# Reviewing mutations in a minibinder against a Ruegeria STAS/SEC14 protein

The target was a STAS/SEC14 domain-containing protein from an unclassified Ruegeria.

Target sequence: MYKVLDQSEGNVLGLEISGKIDITQERELIAKAEAILKDHDKIRLLVVVDKGLSATFEAAKTDMAWVIKNVKKLGKLAIVADNAFLGHLVEIDAKFASMLDIGEKHFTTDEVDEAWAWIKA

Starting binder sequence: LGKFFIYVVAIANNLDEDEVLDLYKEMEDEIEELIEELKDSDDDEIKEKLIEVYDDFFDKLEELAN

Backbone model:
Amino acid sequence: MYKVLDQSEGNVLGLEISGKIDITQERELIAKAEAILKDHDKIRLLVVVDKGLSATFEAAKTDMAWVIKNVKKLGKLAIVADNAFLGHLVEIDAKFASMLDIGEKHFTTDEVDEAWAWIKA
Amino acid sequence: LGKFFIYVVAIANNLDEDEVLDLYKEMEDEIEELIEELKDSDDDEIKEKLIEVYDDFFDKLEELAN
Repeated sequence: MYKVLDQSEGNVLGLEISGKIDITQERELIAKAEAILKDHDKIRLLVVVDKGLSATFEAAKTDMAWVIKNVKKLGKLAIVADNAFLGHLVEIDAKFASMLDIGEKHFTTDEVDEAWAWIKA
Repeated sequence: LGKFFIYVVAIANNLDEDEVLDLYKEMEDEIEELIEELKDSDDDEIKEKLIEVYDDFFDKLEELAN
């Protein structure tokens, strides 16, 4: 399940994600992103990760396919999480992100205010 | 977002983090070779090939979960 954060505005979509994300929820998230892209050249995403997350492999594949198809419409991605493994995954991506001109940054839950400032800058 | 879902499926299926990172690094090497091979190709062709690479990666993760 997910919640749209109240700080979302304009081309910035903030999400808090908890529990299970299946293909139905993934399609809803894609539709929200596409609605923003009707009015903006690029979307910026801020994702807060809560404990106890899961997702289906179908949802994961669908998300990645959408990201690849829309890569030039992605401006910034902030991931707010207290997990070292997720931080390692973000760090490995440096070469790929530079080729795509996408800002991507990991923040801890103590840094949520910094994440909002960064995503809106 | 793709990295977020890699993390989520790995945790949900109790996958070993080092095995996931090794597979991810192998996929990144494959992607680097693909982009170099196709650097003069149409963007849609590159995107289709990248989707195939990521689909295969998630299939490998799913095999680890089973």

All structures and binding changes described here were computational predictions, unconfirmed by measurement.

## Trial 1: alanine in place of Glu28

Glu28, in the binder's second helix, touched target Ile92 and lay near the like charge of target Asp93. All told, the alanine variant was predicted to bind more weakly than the parent, meaning the best design so far, which gave way only to an improvement. Ala28 touched target Phe96 instead. Any relief from charge repulsion apparently did not make up for losing the longer side chain.

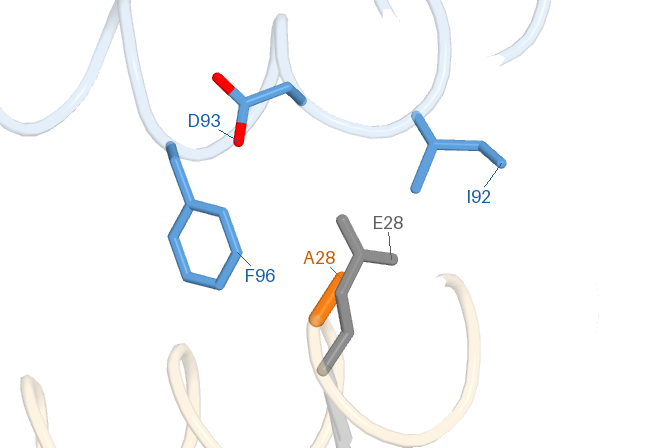
Alanine (orange) in place of Glu28 (gray), with target Ile92, Asp93 and Phe96 in blue. Each close-up shows one of several predicted models, with close polar atoms joined by dashes; only those that persist from model to model count as bonds in the text.

## Trial 2: leucine in place of Ile35

Ile35, further along the second helix, rested against target Phe96. With leucine in place, the target was engaged about as well as by the parent in the prediction. Leu35 made no consistent target contact, suggesting that this design depended little on the one it lost.

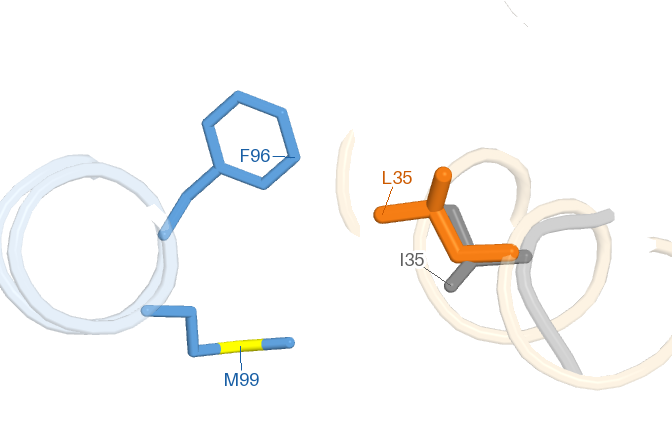
Leucine in place of Ile35, with target Phe96 and Met99.

## Trial 3: leucine in place of Tyr54

Tyr54, in the binder's third helix, lay against target Met64 and Ile68. With leucine, the modelled association seemed to deteriorate. Leu54 reached both residues, but may have covered them less fully than the aromatic ring. Elsewhere, binder Lys3 lost its salt bridge to target Glu104.

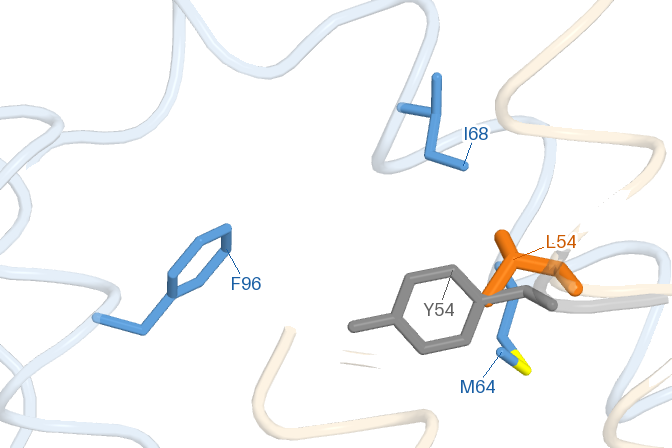
Leucine in place of Tyr54, with target Met64, Ile68 and Phe96.

## Trial 4: isoleucine in place of Val8

Val8, in the binder's first helix, met the target loop at Leu53, Ser54 and Ala55. The isoleucine variant's predicted affinity was similar to the parent's. Ile8 touched the same residues, so its extra carbon found no new partner.

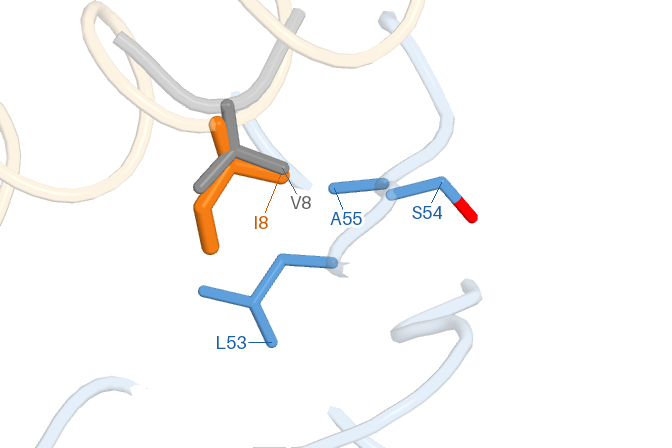
Isoleucine in place of Val8, with target Leu53, Ser54 and Ala55.

## Trial 5: alanine in place of Lys3

Lys3, in the first helix, touched target Leu89 and formed salt bridges with target Asp93 and Glu104. With alanine introduced, predicted affinity rose sharply, and this variant became the parent. Ala3 gave up the salt bridges and nestled against target Leu89, Val90 and Asp93, while binder Tyr24 and Phe58 gained contacts. Fitting a long, charged side chain into this partly hydrophobic site probably cost more than the salt bridges repaid.

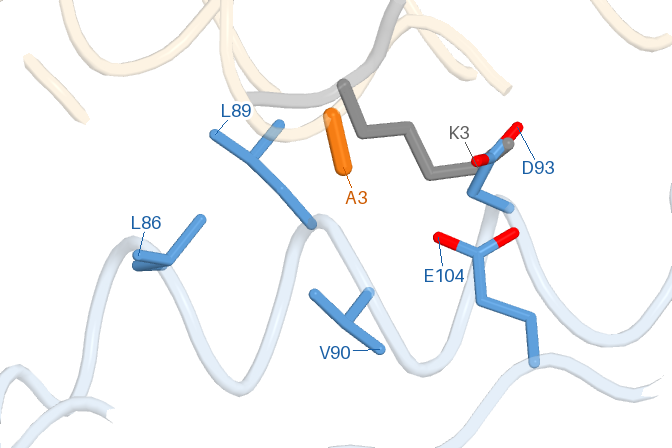
Alanine in place of Lys3, with target Leu86, Leu89, Val90, Asp93 and Glu104.

## Trial 6: leucine in place of Glu32

Glu32, in the second helix, had no consistent partner on the target. All told, the leucine variant was predicted to bind much like the parent. Leu32 reached target Phe96 and Met99, but binder Leu61 lost touch with target Phe57, possibly offsetting the gain.

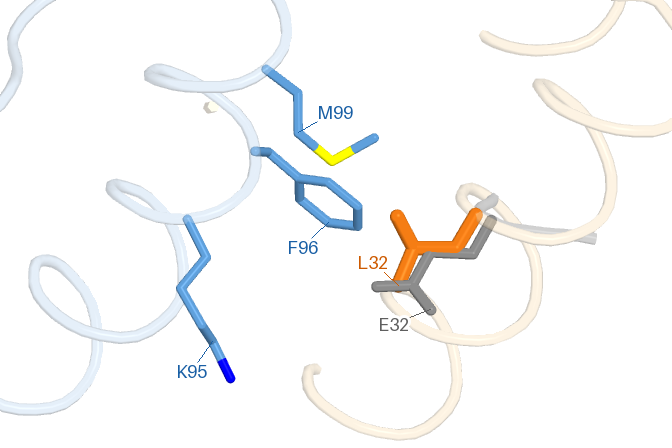
Leucine in place of Glu32, with target Lys95, Phe96 and Met99.

## Trial 7: proline in place of Asp59

Asp59, in the third helix, formed a salt bridge with target Lys61. With proline in place, modelled engagement of the target was far worse than the parent's. Pro59 held no lasting contact, and packing shifted around the binder's first helix. Proline lacks the amide hydrogen that a helix needs, so distortion probably compounded the loss of the salt bridge.

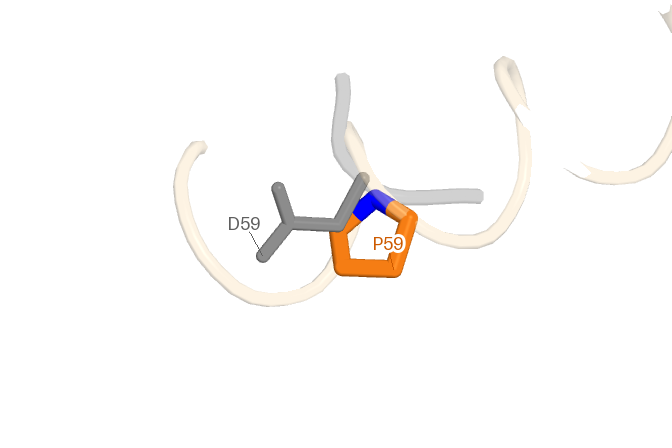
Proline in place of Asp59, with the old binder superimposed on the new pose.

## Trial 8: isoleucine in place of Phe4

Phe4, in the first helix, touched the target's strand residues Ile17, Val47 and Val49 and loop residue Leu53. With isoleucine, the computed association seemed to improve, and the mutation joined Ala3 in the parent. Ile4 met target Val47, Val49 and Ile79. New hydrogen bonds ran from the backbone of binder Leu1 to target Glu104, and from that of binder Ala3 to target Asp93. The smaller hydrophobic side chain may have let the binder's N-terminus seat better.

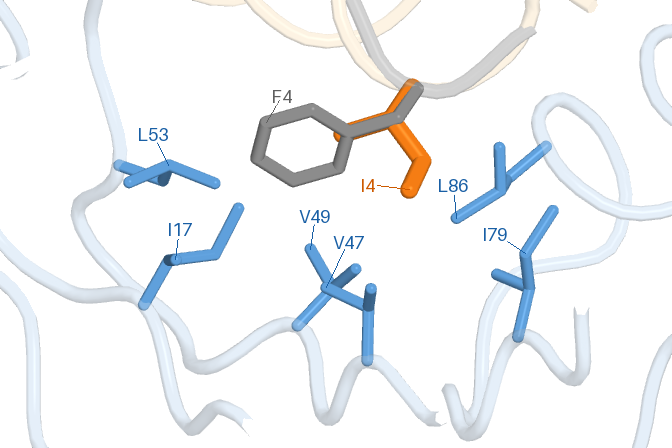
Isoleucine in place of Phe4, with target Ile17, Val47, Val49, Leu53, Ile79 and Leu86.

## Trial 9: aspartate in place of Glu52

Glu52, in the third helix, made no regular contact with the target. Predicted affinity was similar for the aspartate variant and the parent. Asp52 also stayed clear of the target and kept the same charge, which likely explained the result.

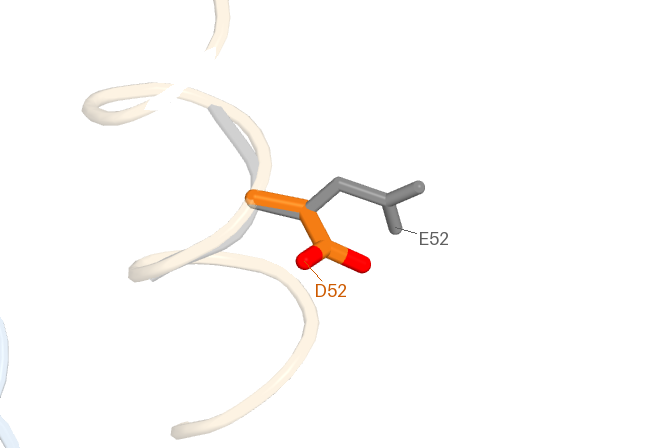
Aspartate in place of Glu52, with no target residue near enough to show.

## Trial 10: proline in place of Glu17

Glu17, early in the second helix, leaned on target Phe85. With proline introduced, computed affinity held steady. Pro17 kept that contact, and was perhaps tolerated because a helix's first turn has less need of the amide hydrogen.

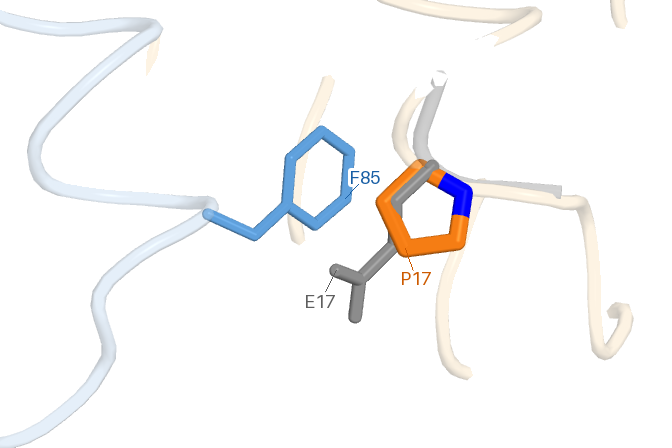
Proline in place of Glu17, with target Phe85.

## Trial 11: tryptophan in place of Leu50

Leu50, in the third helix, touched target Ile68. All told, the tryptophan variant was expected to bind no differently. Trp50 additionally reached target Val71 and Leu100, while binder Glu28 lost a salt bridge to target Lys95. Gains and losses may have cancelled.

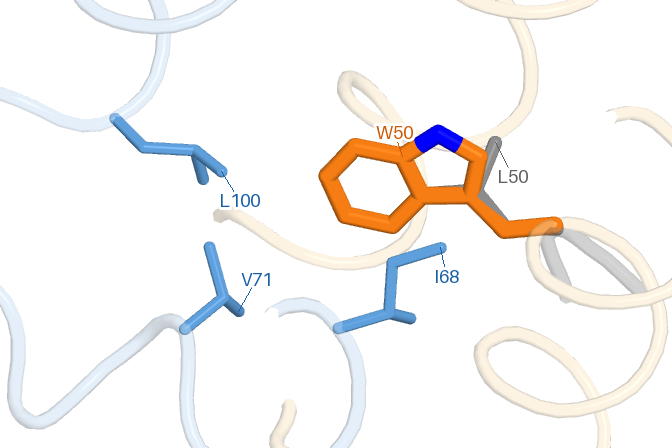
Tryptophan in place of Leu50, with target Ile68, Val71 and Leu100.

## Trial 12: leucine in place of Tyr54, alongside Ala3 and Ile4

Binder Tyr54 still rested on target Met64 and Ile68. With leucine in place, the target was predicted to be engaged far worse than by the parent. Leu54 kept both partners, but binder Gly2 and Ala3 lost their backbone hydrogen bonds to target Asp93. Both trials of this mutation disturbed the binder's N-terminal contacts, suggesting that the tyrosine helped to hold the wider interface in position.

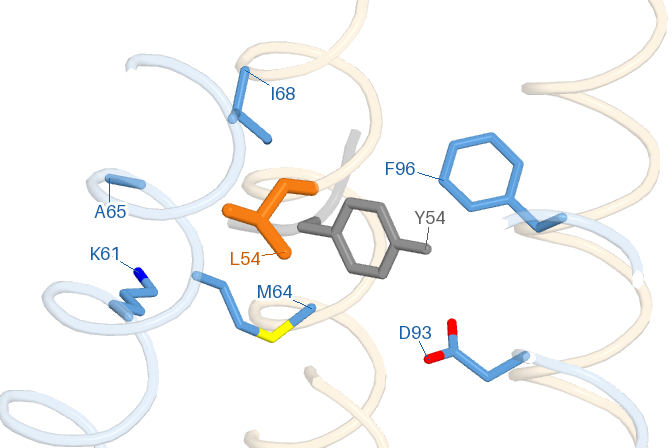
Leucine in place of Tyr54, with target Lys61, Met64, Ala65, Ile68, Asp93 and Phe96.

## Trial 13: valine in place of Ile35

In this parent, Ile35 of the second helix touched target Phe96, Met99 and Leu100. With valine, the modelled association seemed to hold. Val35 kept the same partners, so a shorter branched side chain apparently sufficed for this hydrophobic patch.

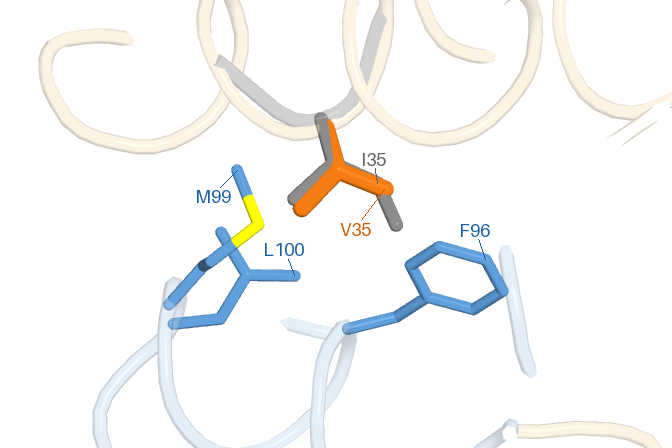
Valine in place of Ile35, with target Phe96, Met99 and Leu100.

## Trial 14: leucine in place of Lys25

Lys25, in the second helix, lay against target Ile92. The leucine variant's computed affinity was comparable to the parent's. Leu25 preserved the contact, which probably relied on the lysine's hydrocarbon stem rather than its charge.

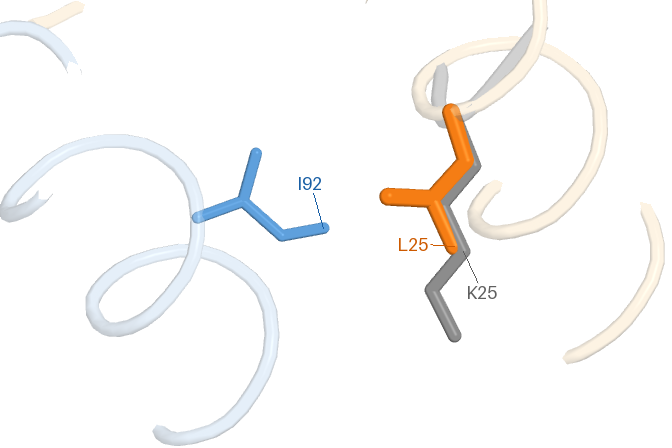
Leucine in place of Lys25, with target Ile92.

## Trial 15: glutamate in place of Phe58

Phe58, in the third helix, covered target Phe57, Ala60, Lys61 and Met64. With glutamate introduced, predicted affinity fell. Glu58 retained only target Phe57 and formed no salt bridge with target Lys61, while binder Ile4 lost target Val47 and Val49. A carboxylate was probably a poor match for this largely nonpolar surface.

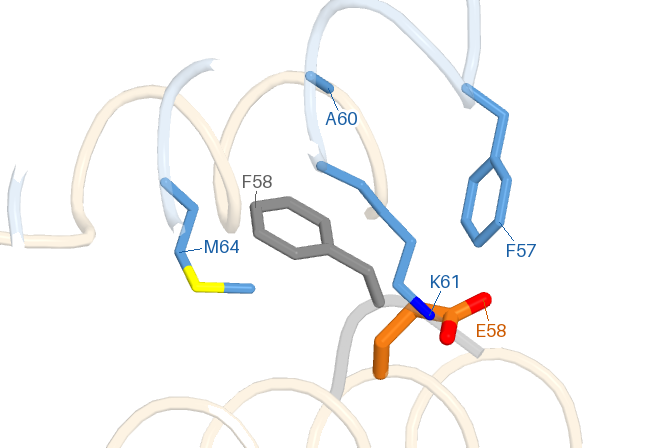
Glutamate in place of Phe58, with target Phe57, Ala60, Lys61 and Met64.

## Trial 16: tryptophan in place of Glu62

Glu62, late in the third helix, touched target Phe57. All told, the tryptophan variant was predicted to bind about as strongly as the parent. Trp62 met only that same residue, so the large ring seemed to add little.

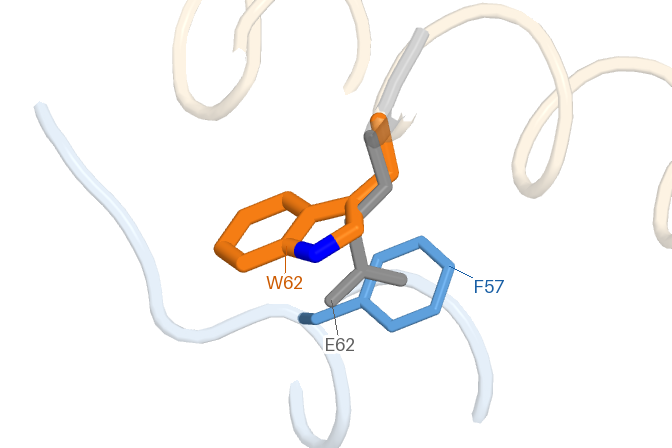
Tryptophan in place of Glu62, with target Phe57.

## Trial 17: serine in place of Ala3

Binder Ala3 sat against target Leu89, Val90 and Asp93, with a backbone hydrogen bond to the last. With serine in place, computed engagement of the target was far poorer than the parent's. Ser3 gained a hydrogen bond to the backbone of target Leu89, but the binder's N-terminal backbone lost bonds to target Asp93 and Glu104. Taken with the lysine result, this suggested that the site favored a side chain both small and nonpolar.

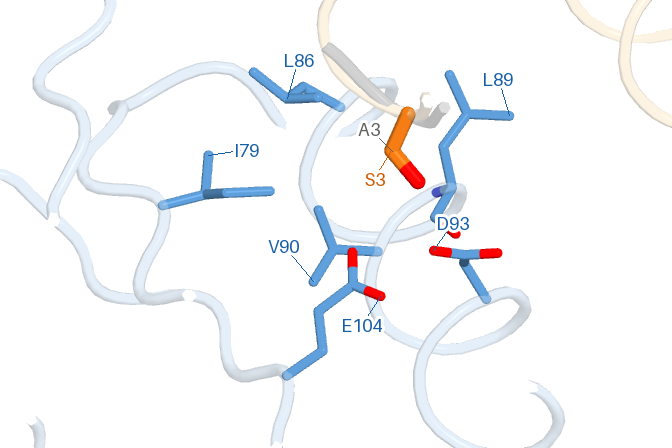
Serine in place of Ala3, with target Ile79, Leu86, Leu89, Val90, Asp93 and Glu104.

## Trial 18: alanine in place of Val8

Binder Val8 still touched the target loop at Leu53, Ser54 and Ala55. With alanine, the predicted association seemed to improve, and this variant became the parent. Ala8 kept those contacts and added a backbone-to-backbone hydrogen bond with target Ala55, while binder Tyr7 reached target Leu53. Although the bulkier isoleucine had been tolerated earlier, alanine may have let helix and loop approach closely enough to bond.

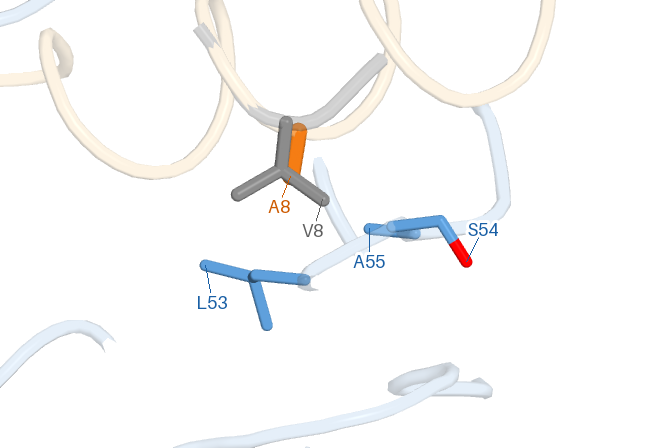
Alanine in place of Val8, with target Leu53, Ser54 and Ala55.

## Trial 19: arginine in place of Glu62

Binder Glu62 remained against target Phe57. The arginine variant's predicted affinity was close to the parent's. Arg62 kept the contact and came near the like charge of target Lys61, a repulsion perhaps softened by solvent.

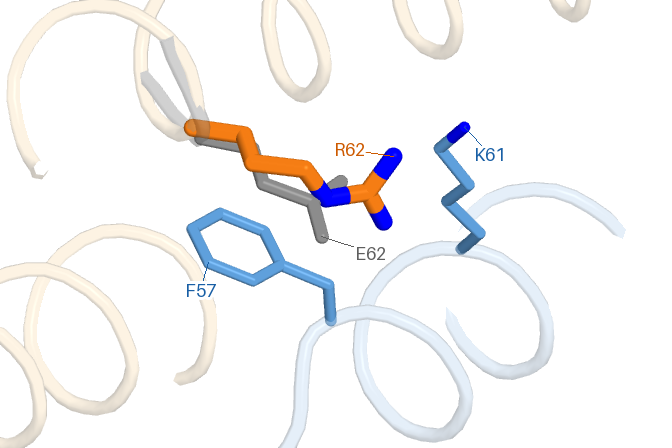
Arginine in place of Glu62, with target Phe57 and Lys61.

## The best design and what the predictions favored

The best design came from trial 18 and carried alanine in place of Lys3, isoleucine in place of Phe4 and alanine in place of Val8. It was predicted to bind far better than the starting design, with a confidently modelled interface.

Final binder sequence: LGAIFIYAVAIANNLDEDEVLDLYKEMEDEIEELIEELKDSDDDEIKEKLIEVYDDFFDKLEELAN

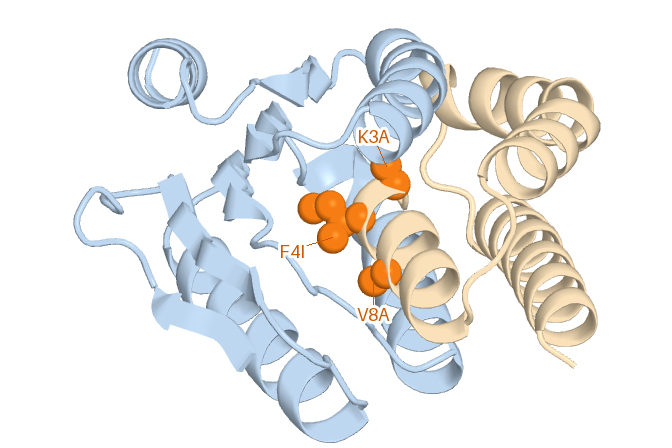
The final complex, with the target in pale blue, the binder in pale orange and the mutated side chains as orange spheres.

The predictions favored compact, nonpolar side chains at three positions in the binder's first helix: alanine at 3 against target Leu89 and Val90, isoleucine at 4 against the target's hydrophobic strands, and alanine at 8 against the target loop. This arrangement came with hydrogen bonds from the binder's backbone to target Ala55, Asp93 and Glu104.

On the third helix, they favored keeping aromatic Tyr54 and Phe58 over the target surface from Phe57 to Ile68, and Asp59 opposite target Lys61, although the proline trial could not separate charge from helix integrity. The second helix covered target Phe85, Ile92 and Phe96 and tolerated most mutations, apart from alanine at 28.

The choices to avoid, by these predictions, were lysine or serine at binder position 3, leucine at 54, glutamate at 58 and proline at 59. Added hydrophobic bulk at 32, 50 or 62 brought no predicted gain, whereas every improvement came from a smaller side chain in the first helix.